Researcher: How does a small helical binder grip a surface that mixes hydrophobic side chains, exposed backbone and both kinds of charge? The target is 3-hydroxyanthranilate 3,4-dioxygenase from Alphaproteobacteria.

Target sequence: MSKTQALEQTATEAGQKPAAFNLMKWIDENADRLRPPTAAHTIFKLDDFMITVVGGPNRRTDYHVNPTEEFFFQLKGNMTLRIQHEGKPHDVVIGEGSIYTLPADVPHSPMRSENTVGLIVERIRKAGQLDTHRWYCQSCNHVLFEKTVQIEVIERDMPPVFDAYYSKPDNQVCSSCGHVNPGRPPAK

Starting 66-residue minibinder: MMSFEELKEYMEILKAFVDKYGLEDQKKESDKLAEDLKNASGDDLAELIRQIEDLGAQAMWSFFNQ

The two are predicted to dock like this:
């Protein structure tokens, strides 16, 4: 049941022959869905990998540790992928028209602006390939909190991770340097 | 294209998520889509998939970005 998750497909209905998907046409026709209140859409979920189109902005501060590789391609505008490199944050600017290949297990935090469009390709996780979401102190980079989870359905499996971090205010207080890090973003 | 059974399975998960974390308008839309899906015929499937996936994307965005 590889297609039980929410997928969006804009292929021609009732198509009788295999056909290419015109990604740029989809993006042009769906620009309103690539900004608030919707920003990310999985266009294809295949046996081995999935393809997601992602707009902006985003306000998340967690890092993601993916047990598999990720591919980034900026179709419109730039993004910054903040990674943990040799124990320190490092910003990788991915300009419009540029690609970036991220190795497995590198903690990364995407920073996306309004009116940008990116493409992400990532592997479908097999059972036992677990994702980690981790928060680092913005002052000293000490790890504040992390939780490892099997992601099968984002709407079920991701929210508890974020609740575990945000529900306890002590999680935002760095045990190494005392800095008080951001809590849950306030409603706008 | 997702089957009716696959869509029903996803809708159950989405409704549970929206009931717990969603905005009031999202909860109303979730209830409406769950009812529409119960009453749907095969001709309705493609549009329901689009509507339900759109609610999912919208609710997840709100959850992360408030």
């Amino acid at each position: 049941m590889s297609k039980t998750q929410a997928l969006e497909q804009t292929a021609t209905e009732a198509g009788q022959k295999p056909a290419a998907f015109n990604l740029m046409k989809w993006i042009d026709e769906n620009a309103d869905r690539l900004r608030p209140p919707t920003a990310a859409h999985t266009i294809f979920k295949l046996d081995d990998f999935m393809i997601t189109v992602v707009g902006g902005p985003n306000r998340r501060t967690d890092y993601h540790v993916n047990p598999t590789e990720e591919f980034f391609f900026q179709l419109k505008g730039n993004m910054t992928l903040r990674i943990q490199h040799e124990g320190k944050p490092h910003d990788v600017v991915i300009g419009e028209g540029s690609i970036y290949t991220l190795p497995a297990d590198v903690p990364h935090s995407p920073m996306r602006s309004e009116n940008t469009v990116g493409l992400i390709v990532e592997r479908i996780r097999k059972a036992g390939q677990l994702d980690t979401h981790r928060w680092y102190c913005q002052s000293c980079n000490h790890v504040l909190f992390e939780k490892t989870v099997q992601i099968e359905v984002i709407e079920r499996d991701m929210p508890p991770v974020f609740d575990a971090y945000y529900s306890k205010p002590d999680n935002q207080v760095c045990s190494s340097c005392g800095h008080v890090n951001p809590g849950r973003p306030p409603a706008k | 294209m997702m089957s009716f059974e696959e869509l029903k399975e996803y809708m159950e998960i989405l409704k549970a998520f929206v009931d717990k974390y969603g905005l009031e308008d999202q909860k109303k839309e979730s209830d409406k889509l769950a009812e529409d899906l119960k009453n749907a015929s095969g001709d309705d499937l493609a549009e329901l998939i689009r509507q339900i996936e759109d609610l999912g994307a919208q609710a997840m965005w709100s959850f992360f970005n408030q």

Modeller: Each round tests one substitution on the running best, initially this starting design. Every structure and verdict comes from computation, not from an assay.

Researcher: Evaluate Asp54→Ser, in the binder's third helix.

Modeller: It probably underperforms the start. Asp54 forms a salt bridge with target Arg33, whereas neutral serine only grazes target Thr38. Losing the charge pair is the likely cost.

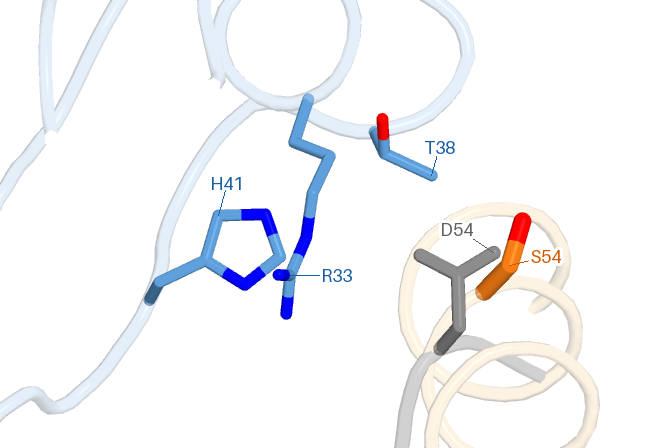
Asp54→Ser near target Arg33, Thr38 and His41, with the old side chain gray, the new one orange and target residues blue. In every panel, a dashed line is a polar contact in that particular model; only those that persist from model to model count as bonds in the text.

Researcher: Is Phe64→Asp, further along that helix, worth synthesizing for tighter binding?

Modeller: No, it probably binds worse. Phe64 packs against target Arg60, Met158 and Phe162. Aspartate gains a salt bridge to Arg60 but leaves the other two, and the binder shifts. The charge pair apparently cannot repay the lost hydrophobic contact.

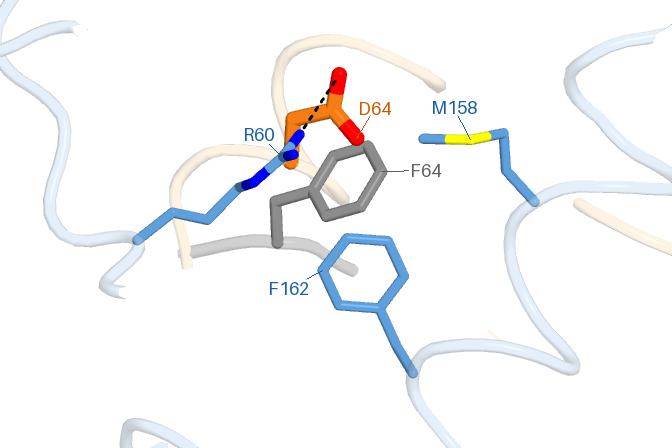
Phe64→Asp beside target Arg60, Met158 and Phe162.

Researcher: Does Ala57→Ser, also in helix 3, help or hurt?

Modeller: Neither; it is predicted to be about neutral, so alanine stays. Serine keeps alanine's contact with target Thr38 and adds hydrogen bonds to the backbone of target Ala39 and Ala40. Those may only offset the cost of taking a hydroxyl out of water.

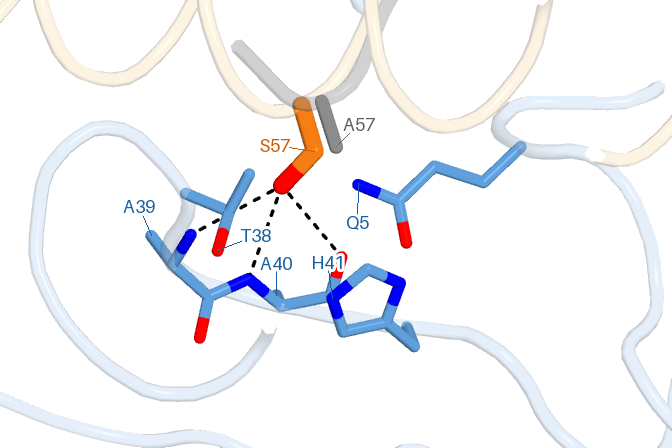
Ala57→Ser near target Thr38, Ala39 and Ala40.

Researcher: Does Trp61→Glu, one turn along, bind more tightly?

Modeller: Yes, it is predicted to, and it becomes the running best. Tryptophan lies against target Pro36 and Pro37, while glutamate touches only Pro37. The contacts don't explain the gain, though a smaller, polar side chain may fit this loop more easily.

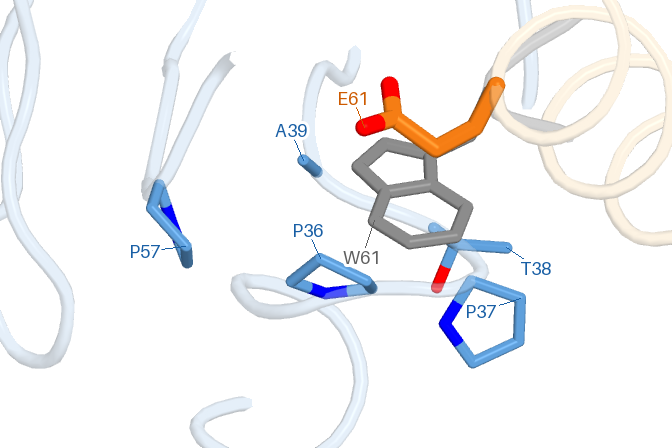
Trp61→Glu beside target Pro36 and Pro37.

Researcher: How does neighbouring Gln58→His compare with the running best?

Modeller: It probably falls short. Gln58 rests on target Pro37 and Thr38, but histidine reaches only Thr38. A rigid ring may follow the loop less well than flexible glutamine.

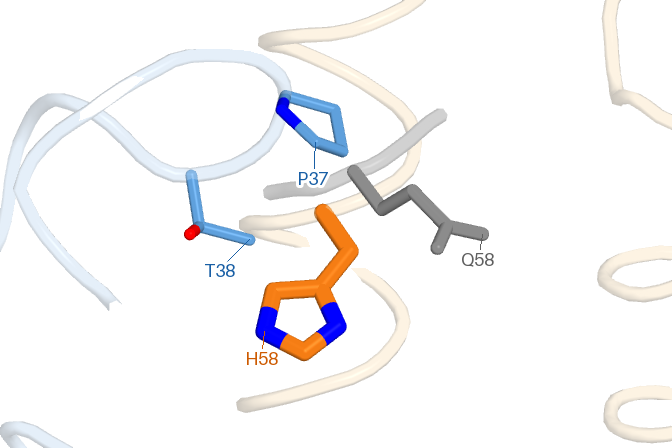
Gln58→His beside target Pro37 and Thr38.

Researcher: Would Leu14→Met, in the binder's first helix, be worth making?

Modeller: No, weaker binding is expected. Leucine just brushes target Glu155, methionine makes no lasting contact, and the binder repositions. So small a contact explains little; leucine might instead support the binder's own helix packing.

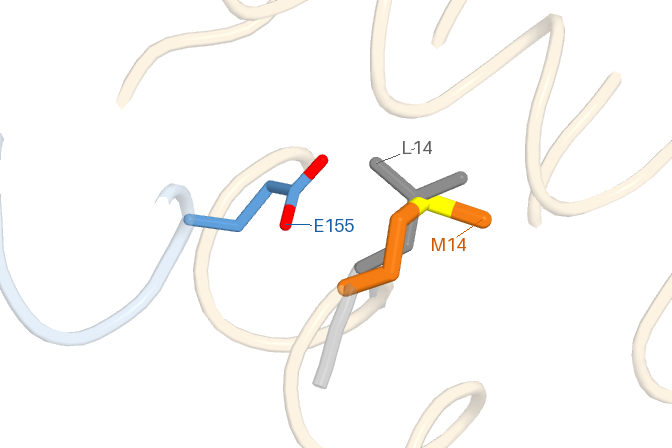
Leu14→Met near target Glu155.

Researcher: Is Phe63→Ser, in helix 3, an asset or a liability?

Modeller: A predicted liability. Phe63 covers target Pro159 and Phe162, and serine holds neither. As the pose changes, binder Phe64 moves onto Pro159 and off target Arg60 and Met158. The patch seems to need both rings.

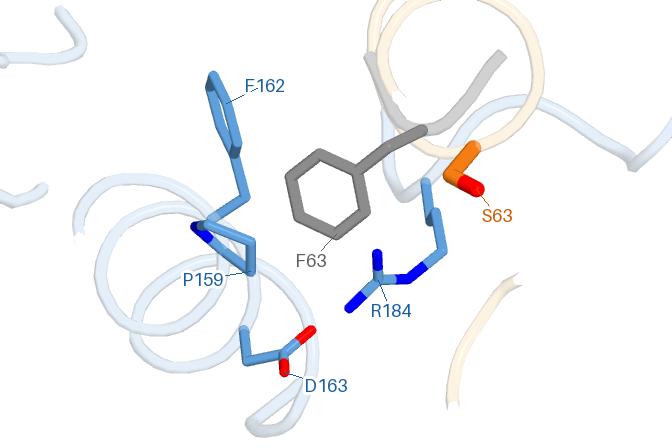
Phe63→Ser beside target Pro159 and Phe162.

Researcher: Does Gln66→Met, at the binder's tail, tighten binding?

Modeller: No, the prediction is looser binding. Both side chains lie against target Ala187, so the contacts leave this unexplained.

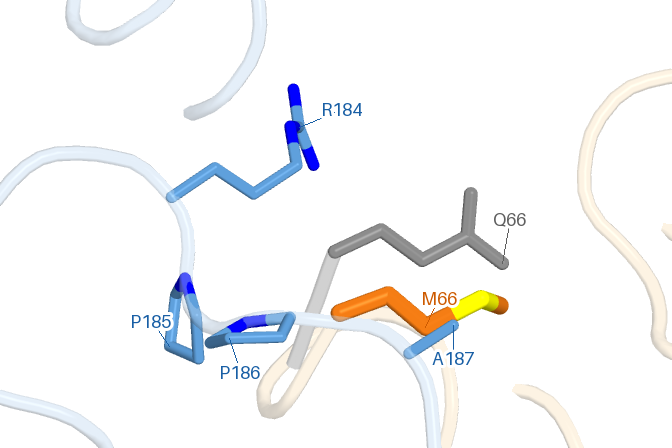
Gln66→Met near target Arg184, Pro185, Pro186 and Ala187.

Researcher: Evaluate Ala57→Ser with Glu61 in place.

Modeller: It probably outperforms the running best, and it carries forward. Here alanine only skims target Pro37, Thr38 and Ala40, while serine hydrogen-bonds to the backbone of target Ala40 and Thr42. The binder resettles, bringing its Leu23 and Ser62 onto target Pro37 and its Met60 onto target Met158, while its Gln58 leaves Pro37. This substitution was neutral alongside Trp61, so its value appears to depend on that neighbour.

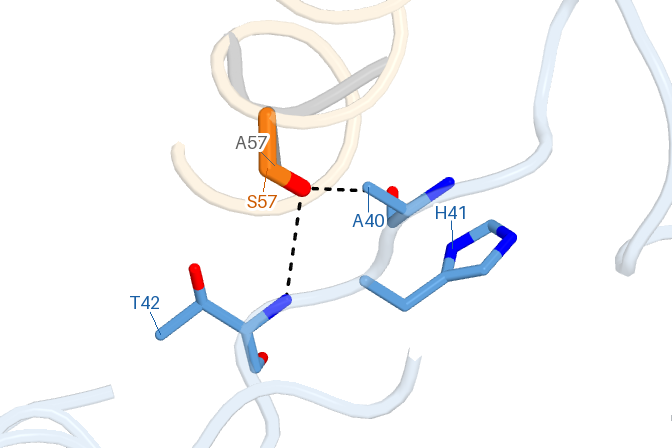
Ala57→Ser near target Ala40, His41 and Thr42, with the old binder laid onto the new pose.

Researcher: Is Glu53→Ile, a turn earlier, worth synthesizing?

Modeller: Yes, it probably binds better, and it joins the running best. Glutamate makes only glancing contact with target Ser2, Gln5 and Lys45. Isoleucine packs against target Thr42 and Lys45, although binder Ser57 gives up its bond to target Ala40. Threonine's methyl group and lysine's carbon chain can both accept a hydrophobic partner, which plausibly explains the gain.

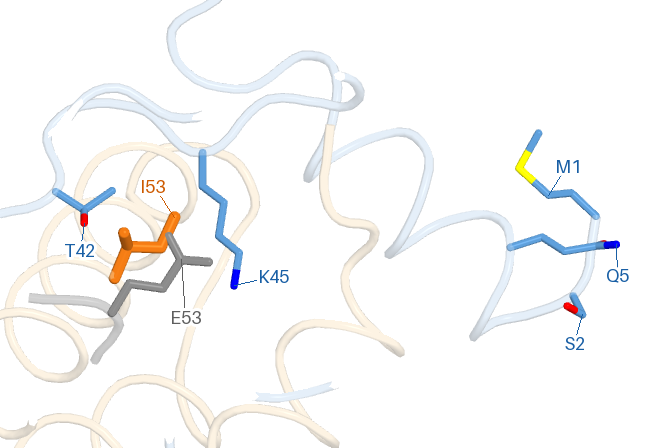
Glu53→Ile beside target Thr42 and Lys45.

Researcher: Does Ser57→Glu improve binding or harm it?

Modeller: It is expected to harm it. Serine sits against target His41 and Thr42 and bonds to the Thr42 backbone. Glutamate keeps that bond and adds one to His41, but brings its negative charge near target Glu8. The binder shifts, and its Ile53 loses target Thr42 and Lys45. Repulsion and extra length could both contribute.

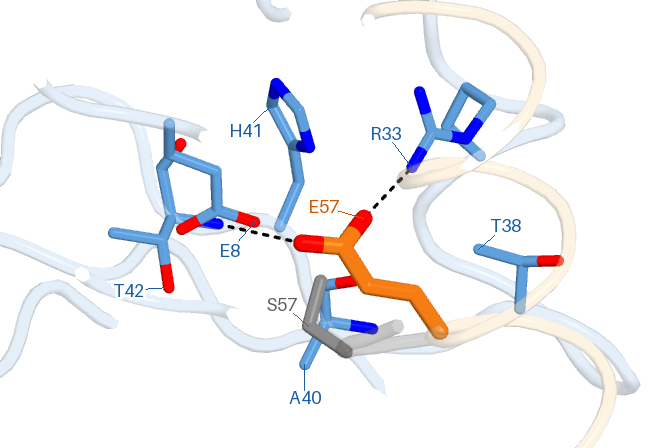
Ser57→Glu near target Glu8, His41 and Thr42.

Researcher: With Ile53 and Ser57 present, does Gln58→His bind more tightly?

Modeller: No, far less tightly in the prediction. Gln58 now touches target Thr38 and shares a backbone-to-backbone hydrogen bond with target Ala40. Histidine keeps only the Thr38 contact. Binder Ile53 also loses target Lys45, and binder Asp54 and Ser57 stop packing on target His41, suggesting that the ring unseats this stretch of helix.

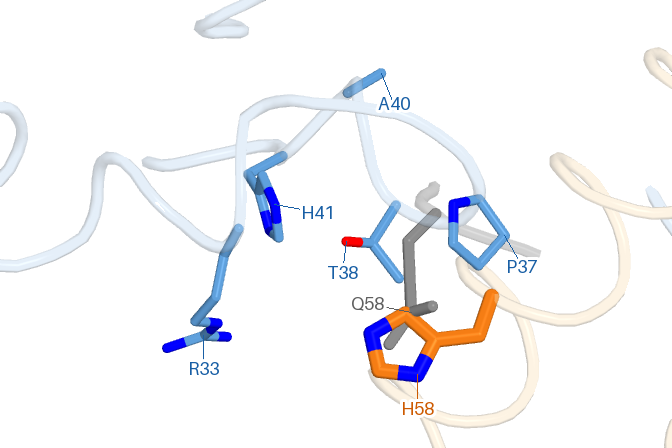
Gln58→His near target Thr38, Ala40 and His41.

Researcher: Evaluate Tyr10→Ile, in helix 1.

Modeller: It probably underperforms by a wide margin. Tyr10 packs against target Val153 and Glu155 and hydrogen-bonds to Glu155. Isoleucine, shorter and without a hydroxyl, keeps none of this. Binder Ile13 picks up contact with Glu155, apparently a poor replacement.

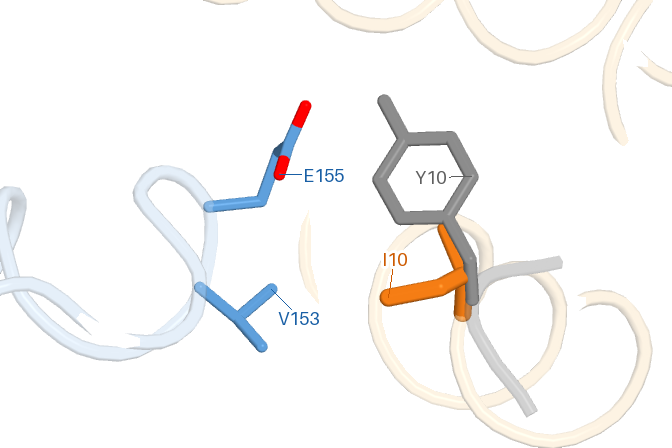
Tyr10→Ile beside target Val153 and Glu155.

Researcher: Would Gln58→Arg be worth making?

Modeller: No, it probably binds worse. Arginine keeps target Thr38 and reaches target His41, but loses the backbone bond to target Ala40 and puts positive charge near target Arg33. Binder Ile53 and Asp54 lose packing too. Since histidine also fares poorly, bulk may matter alongside repulsion.

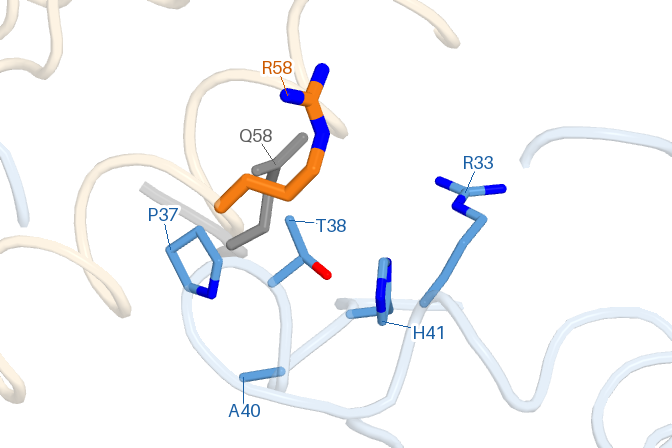
Gln58→Arg near target Arg33, Thr38, Ala40 and His41.

Researcher: Is Asp54→Ser a help or a liability on the current running best?

Modeller: A predicted liability again. Asp54 now hydrogen-bonds to and packs against target His41, besides pairing with target Arg33. Serine retains only the hydrogen bond. The salt bridge disappears in both settings, making it the likeliest reason.

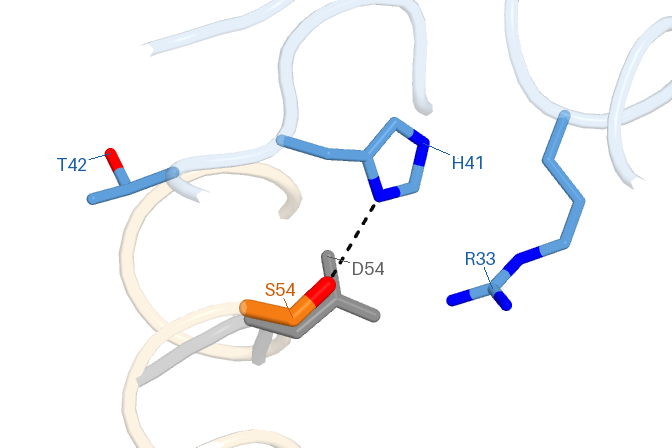
Asp54→Ser beside target Arg33 and His41.

Researcher: Does Glu61→Lys bind more tightly than the running best?

Modeller: No, it is modelled as much weaker. Glutamate lies against target Ala39 and Ala40, and lysine against target Thr38 and Ala40. The binder shifts, pulling its Ile53 off target Thr42 and Lys45 and its Ser57 off target His41. Glutamate beats both tryptophan and lysine, so size or charge may matter, though it has no salt bridge to account for the preference.

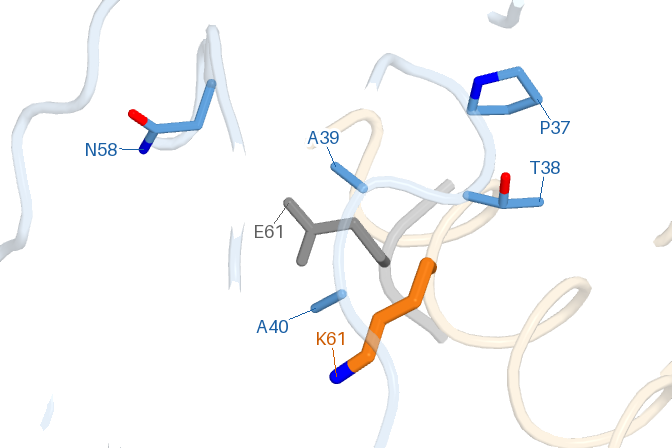
Glu61→Lys near target Thr38, Ala39 and Ala40.

Researcher: Which design comes out best overall?

Modeller: The one carrying Trp61→Glu, Ala57→Ser and Glu53→Ile. It is predicted to bind far better than the start, with a confidently modelled interface.

Its sequence: MMSFEELKEYMEILKAFVDKYGLEDQKKESDKLAEDLKNASGDDLAELIRQIIDLGSQAMESFFNQ

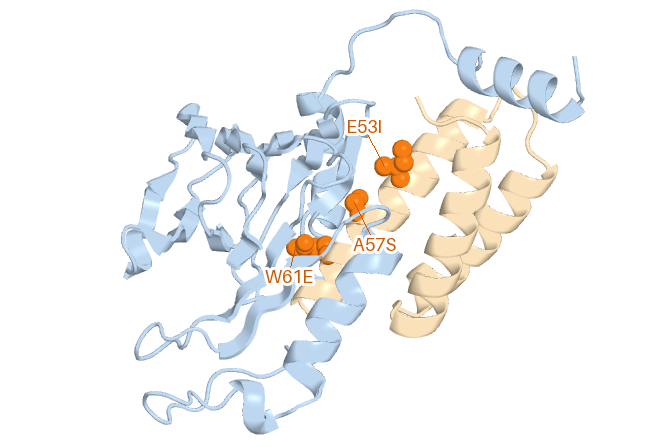
The whole final complex, with the target pale blue, the binder pale orange and side chains that differ from the start as orange spheres.

Researcher: What does this target want from a binder?

Modeller: The predictions favor aromatic side chains against the target's Val153 to Asp163 stretch: binder Phe63 and Phe64 over Pro159, Met158 and Phe162, and binder Tyr10 bonding to Glu155. Binder Ile13, Phe17, Tyr21 and Met60 also pack along that stretch, though their contributions are untested.

Along the target's Arg33 to Lys45 stretch, they favor hydrophobic Ile53 against Thr42 and Lys45, and acidic Asp54 paired with Arg33. They also favor a small hydroxyl at binder position 57 to bond with target backbone, glutamine at 58 and glutamate at 61. Leu14 and Gln66 are preferred to methionine, for unclear reasons.

They disfavor shrinking those three aromatics, bulkier side chains at 57 or 58, lysine at 61, and like charges near target Glu8 or Arg33. An added hydrogen bond or salt bridge is not expected to pay when it costs existing packing.